User: The target is a YegP family protein from Actinomycetes.

Target sequence: MTWEIIVGYRFSVGNTTGGQPSWWLYAGNNEKVAWAGETFASTSNARRAASAFKSGATSASYEVYLDAGTKWRWRAIRGGNKVASSGESFASRANAQRAADNVRENAGTATLT

Starting minibinder: SEAEARRRVRDGFLQWATRLSNRVAAAGKGGVTDEEVLAFIRRLKPEFDRMSLSDQRRLVRRLDAALAQ

Folding the sequences together gives this model.
């Protein structure tokens, strides 16, 4: 029972493979479930963007759409701007929608350090 | 520029594809599945990409008009 503390969602601020700052959101099983969808000039900017998405996640508009490879993705829009996106594509519209719903419901309580 | 015009028409195609998929999902199990719609879109996309810009614009207009019906 001592390890039944469920690890919640968490943000990570860091660098892409190309060395550019961004942020990611992980579920409790360490699956990457969202990212900024862009890179930032600094880790400070990336952290600020992650904090803003965390605060606004439940009020954002989530769109499920077909990407250029005709695969399903989602993105979060707030004030006309993309503020988060799926890191992966999905085989079905329903899966993309469910993934977006999970992020909407859980990002606001995710840890951000 | 031509690159910008191509991006816009390609975005229009994907928007049409998204709206078609949503229409089929909303109609329920009317004989066409989400997988069948996606397969059709995926067969059409390469043909669309090879078209001239003029033909791409024409096709998107026709697809949008048909979907509005």
């Amino acid at each position: 029972m001592t390890w039944e503390i469920i690890v919640g969602y968490r943000f990570s601020v860091g660098n892409t493979t190309g060395g550019q700052p961004s942020w990611w959101l992980y579920a409790g099983n360490n699956e990457k479930v969202a990212w900024a969808g862009e890179t930032f000039a600094s880790t400070s900017n990336a952290r600020r963007a992650a904090s803003a998405f965390k605060s606004g996640a439940t009020s954002a508009s989530y769109e499920v759409y077909l990407d250029a490879g005709t695969k399903w993705r989602w993105r979060a829009i707030r004030g006309g701007n993309k503020v988060a996106s799926s890191g992966e594509s999905f085989a079905s519209r329903a899966n993309a929608q469910r993934a977006a719903d999970n992020v909407r419901e859980n990002a606001g309580t995710a840890t951000l350090t | 520029s031509e690159a910008e015009a191509r991006r816009r028409v390609r975005d229009g195609f994907l928007q049409w594809a998204t709206r078609l998929s949503n229409r089929v999902a909303a109609a329920g199990k009317g004989g066409v599945t989400d997988e069948e719609v996606l397969a059709f879109i995926r067969r059409l996309k390469p043909e669309f990409d090879r078209m001239s810009l003029s033909d791409q614009r024409r096709l998107v207009r026709r697809l949008d008009a048909a979907l509005a019906q």

Model: All structures and binding effects here are computed predictions, not experimental measurements.

User: The first trial is N22A/K45L. What happens?

Model: Predicted binding is essentially unchanged, so the starting design remains the current lead. On the binder's first helix, Asn22 only grazes target Arg93, and alanine makes no lasting contact. On the second, leucine loosens Lys45's packing against target Thr70. Binder Leu14 also loses target Asp67, but new bonds may compensate: binder Arg10 to the target's Ala68 backbone, and binder Asp34 to Arg93.

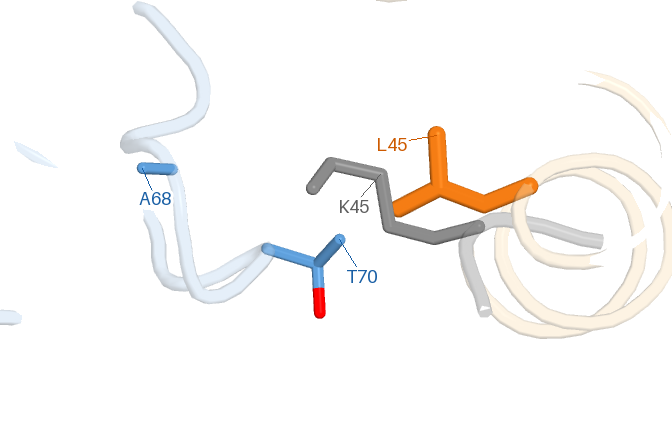
K45L near target Ala68 and Thr70, with the old side chain gray, the new one orange and target residues blue. Each close-up shows one of several predicted models, with close polar atoms joined by dashes; a bond that most other predictions lack is treated as absent in the text.

User: What about A17R/R42H?

Model: Predicted affinity falls sharply, and no reliable binding mode emerges. Binder Ala17, on the first helix, lies just against target Leu66, while binder Arg42, on the second, hydrogen-bonds to target Thr70, including its backbone. Crowding at 17 or shorter reach at 42 could be responsible.

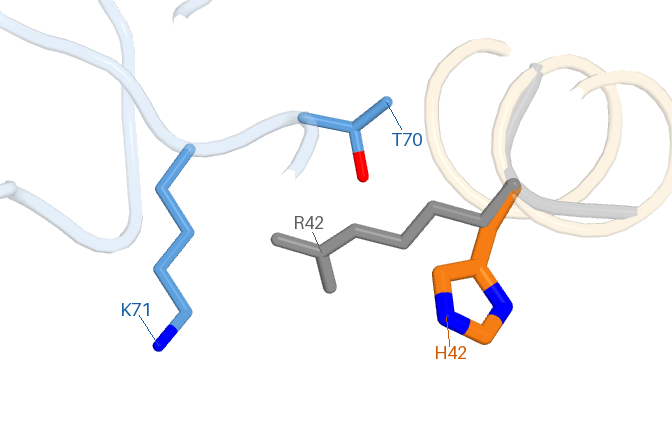
R42H overlaid on the earlier pose, near target Thr70 and Lys71.

User: And S21A?

Model: This is a better predicted binder and becomes the current lead. Both serine and alanine pack against target Trp72 from the first helix. Alanine probably suits the aromatic ring better because it brings no hydroxyl needing a partner, and it also favors helix formation.

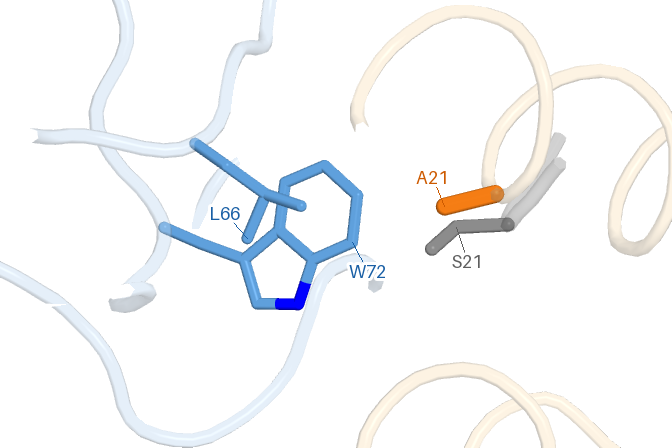
S21A near target Leu66 and Trp72.

User: How does A17Q/I41A fare?

Model: The calculation strongly disfavors it and cannot place the binder with confidence. In the lead, Ala17 brushes target Leu66, and second-helix Ile41 brushes Leu66 and Thr70. Glutamine may be too large, or losing isoleucine may weaken the binder's own packing.

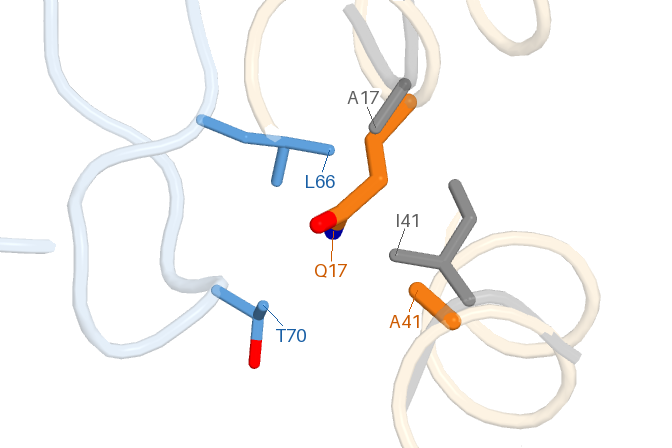
A17Q/I41A overlaid on the earlier pose, near target Leu66 and Thr70.

User: What does R42E do?

Model: It is predicted to destabilize the complex severely, leaving no dependable pose. Binder Arg42 packs against target Thr70 and hydrogen-bonds to it. Glutamate is shorter, reverses the charge and cannot donate hydrogen bonds, so it probably cannot keep that attachment.

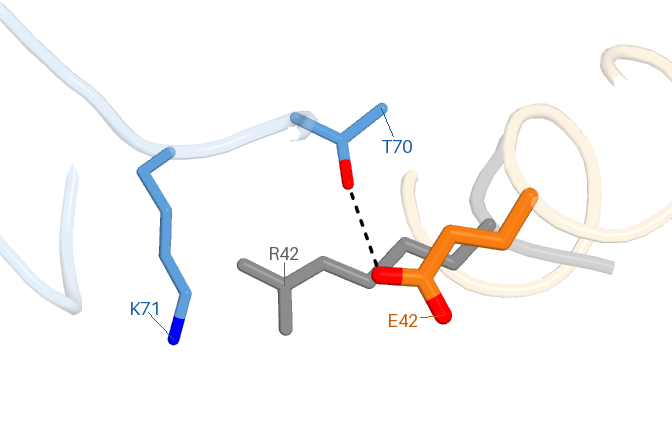
R42E near target Thr70 and Lys71.

User: And K45F?

Model: Predicted binding is greatly reduced, with the binder's placement uncertain. Its flexible Lys45 rests on target Thr70, where a rigid ring may not fit. Leucine was tolerated alongside N22A, so losing the charge seems a less likely cause.

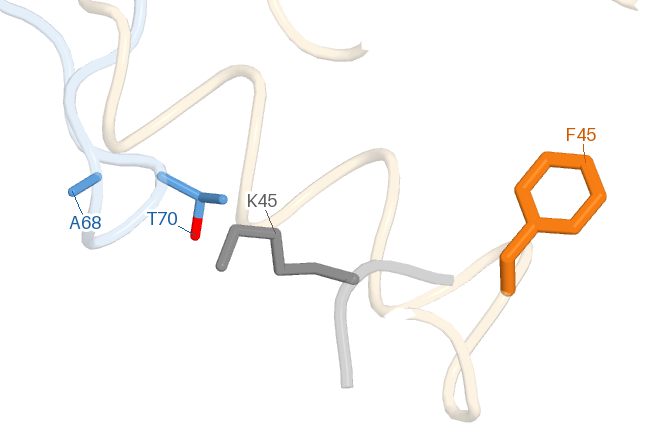
K45F overlaid on the earlier pose, near target Ala68 and Thr70.

User: What comes of L14F?

Model: A much poorer predicted binder results, without a convincing pose. Leu14, on the binder's first helix, packs against target Asp67 and Ala68, where a strand runs into a loop. Phenylalanine keeps the hydrophobic character, which suggests its size or shape is the problem.

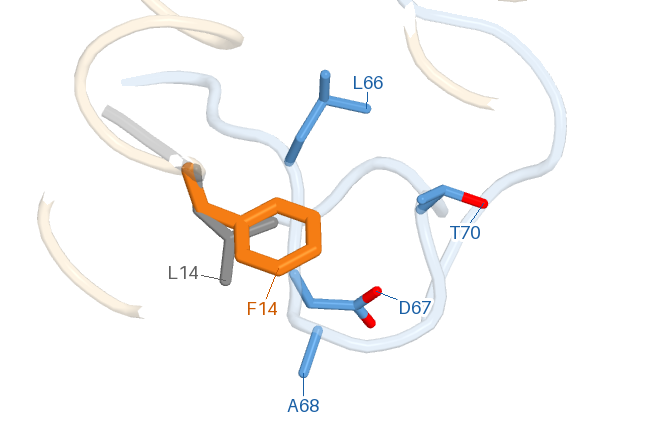
L14F near target Leu66, Asp67, Ala68 and Thr70.

User: How about R42V?

Model: Predicted affinity falls. Valine loses the arginine's hydrogen bonds and hardly reaches target Thr70. The penalty is milder than with glutamate, perhaps because valine removes the bonds without adding a negative charge.

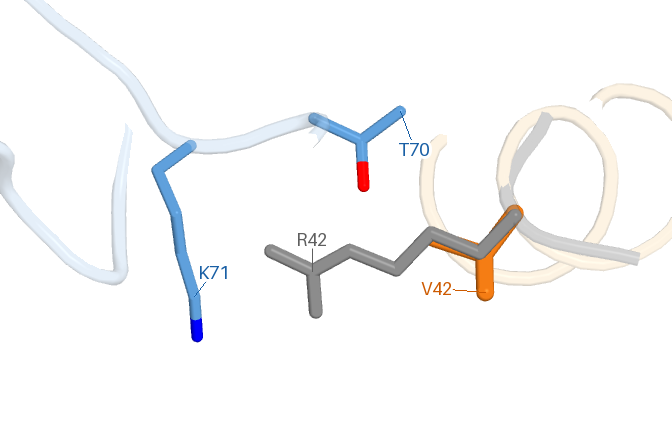
R42V near target Thr70 and Lys71.

User: What happens with A21S/R61A?

Model: The calculation disfavors the pair. Binder residue 21 still packs on target Trp72, and residue 61, on the third helix, has no persistent target contact in either form. Restoring serine is the likely cause, since it undoes the earlier gain.

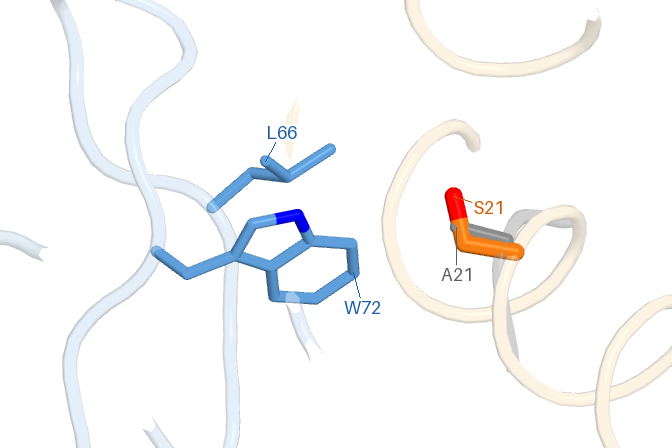
A21S near target Leu66 and Trp72.

User: And L38T/R42E?

Model: Predicted affinity drops steeply, and no trustworthy pose remains. Leu38, on the binder's second helix, packs against target Leu66, and threonine offers less nonpolar surface. But R42E alone, replacing the arginine bonded to target Thr70, was already very damaging, so threonine's effect is unknown.

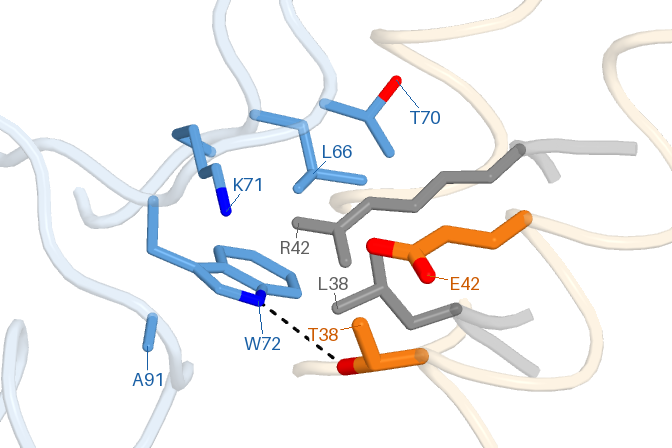
L38T/R42E near target Leu66, Thr70, Lys71, Trp72 and Ala91.

User: What does T18M do?

Model: It is predicted to destabilize the complex greatly, with no clear binding mode. From the first helix, binder Thr18 packs on target Tyr65 and hydrogen-bonds to the backbone of Leu66. Methionine lacks the hydroxyl and may be too long to sit so near the strand.

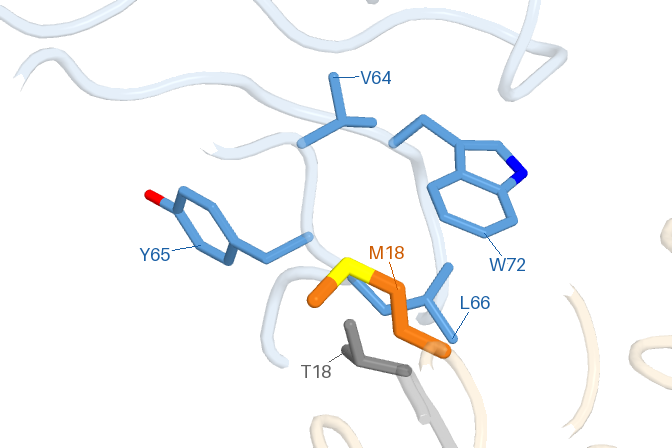
T18M near target Val64, Tyr65, Leu66 and Trp72.

User: How does L14Q compare?

Model: Predicted binding is reduced. Glutamine still packs on target Ala68 and trades packing on Asp67 for hydrogen bonds to the Leu66 and Asp67 backbone. Binder Asn22 also gains a bond to the target's Val64 backbone. These bonds may not repay the cost of stripping water from polar groups.

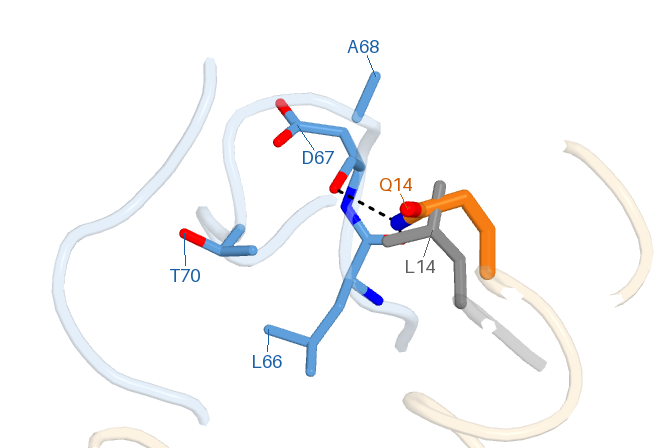
L14Q near target Leu66, Asp67, Ala68 and Thr70.

User: And A17F?

Model: This mutation is strongly disfavored by the calculation, which finds no reliable pose. Binder Ala17 only skims target Leu66, but that need not mean there is room to fill. Every larger residue tried here accompanies a large predicted loss, suggesting a tight space.

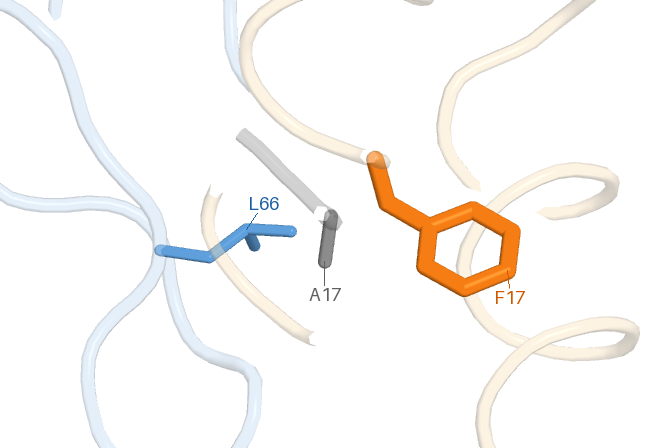
A17F near target Leu66.

User: What about L14N?

Model: Predicted affinity falls a long way. Where leucine packed against target Asp67 and Ala68, asparagine makes only glancing contact with them and Leu66. It seems too polar to replace leucine and too short to make glutamine's hydrogen bonds.

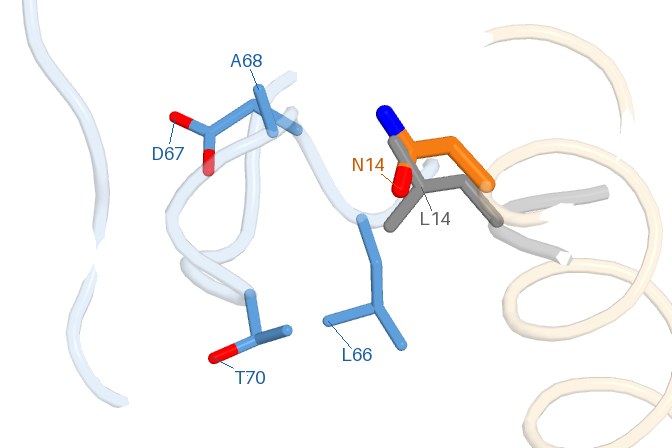
L14N near target Leu66, Asp67, Ala68 and Thr70.

User: How does T18I fare?

Model: It is a far poorer predicted binder, and its pose is unresolved. Isoleucine keeps threonine's branching but adds bulk beside target Tyr65 and lacks the hydroxyl that can bond to the Leu66 backbone. As with methionine, either change could explain the loss.

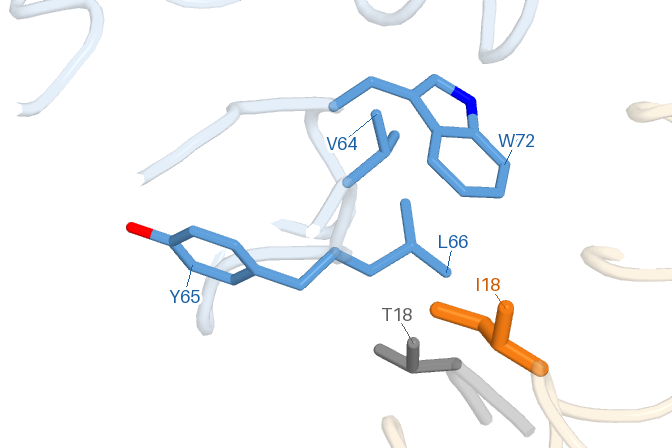
T18I near target Val64, Tyr65, Leu66 and Trp72.

User: What happens with K29G/R61A?

Model: Predicted binding stays about the same, so the current lead still carries only S21A. Neither the binder's loop position 29 nor its third-helix position 61 engages the target consistently, before or after. This supports serine as the cause of the loss with A21S/R61A.

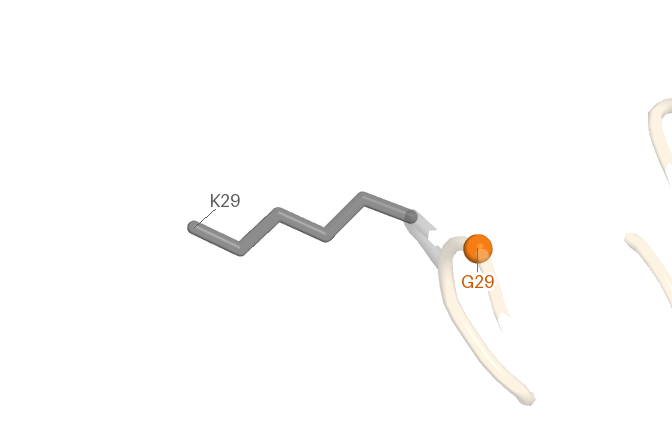
K29G, with no target residue close enough to draw.

User: And T18S/L38F?

Model: Predicted binding improves greatly, making this the current lead. Binder Ser18 keeps threonine's packing on target Tyr65 and its bond to the Leu66 backbone. Binder Phe38 keeps leucine's contact with Leu66 and also reaches target Trp72, plausibly covering more of that hydrophobic patch. Neither mutation appears alone, so the credit cannot be divided.

Elsewhere, binder Asn22 bonds to the target's Val64 backbone, and binder Asp34 packs against target Arg93 and forms a salt bridge with it. Meanwhile, binder Leu14 loses target Asp67, and binder Arg42 loses its hydrogen bonds to target Thr70.

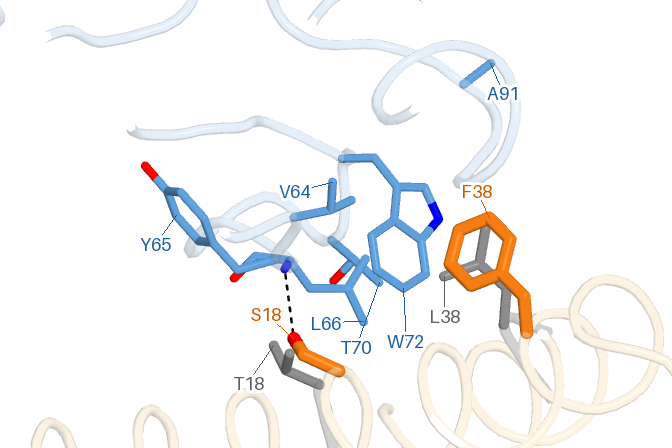
T18S/L38F near target Val64, Tyr65, Leu66, Thr70, Trp72 and Ala91.

User: Which design is best overall?

Model: The one carrying T18S/S21A/L38F, a far better predicted binder than the start, with a confidently modelled interface.

Final sequence: SEAEARRRVRDGFLQWASRLANRVAAAGKGGVTDEEVFAFIRRLKPEFDRMSLSDQRRLVRRLDAALAQ

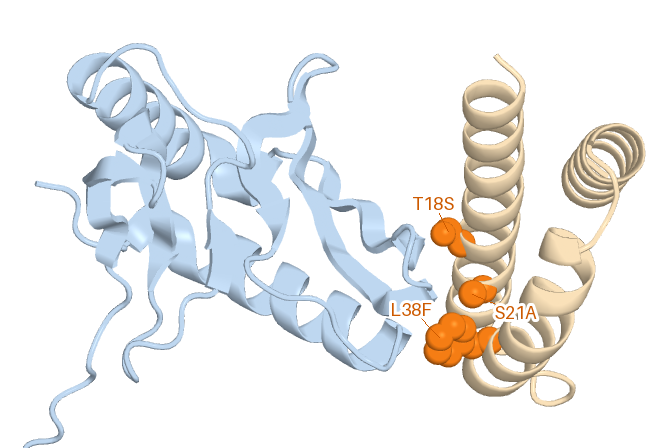
The final complex, with the target pale blue, the binder pale orange and side chains that differ from the start as orange spheres.

User: What does this target want from a binder?

Model: The predictions favor nonpolar cover for target Leu66 and Trp72, bordered by polar contacts. On the binder, that means leucine at 14 against Leu66 and Ala68, alanine at 21 against Trp72, and phenylalanine at 38 against both Leu66 and Trp72. That phenylalanine is paired with serine at 18, where a small hydroxyl-bearing residue can bond to the target's strand backbone.

Binder Asn22 adds a bond to the Val64 backbone and joins Ala25 and Asp34 around target Arg93, though these positions are not tested individually.

The predictions disfavor bulk at 17, larger nonpolar residues at 18, aromatic or amide side chains at 14, and phenylalanine at 45. They also favor keeping Arg42 over glutamate or valine, although its bonds to Thr70 are absent from the final complex.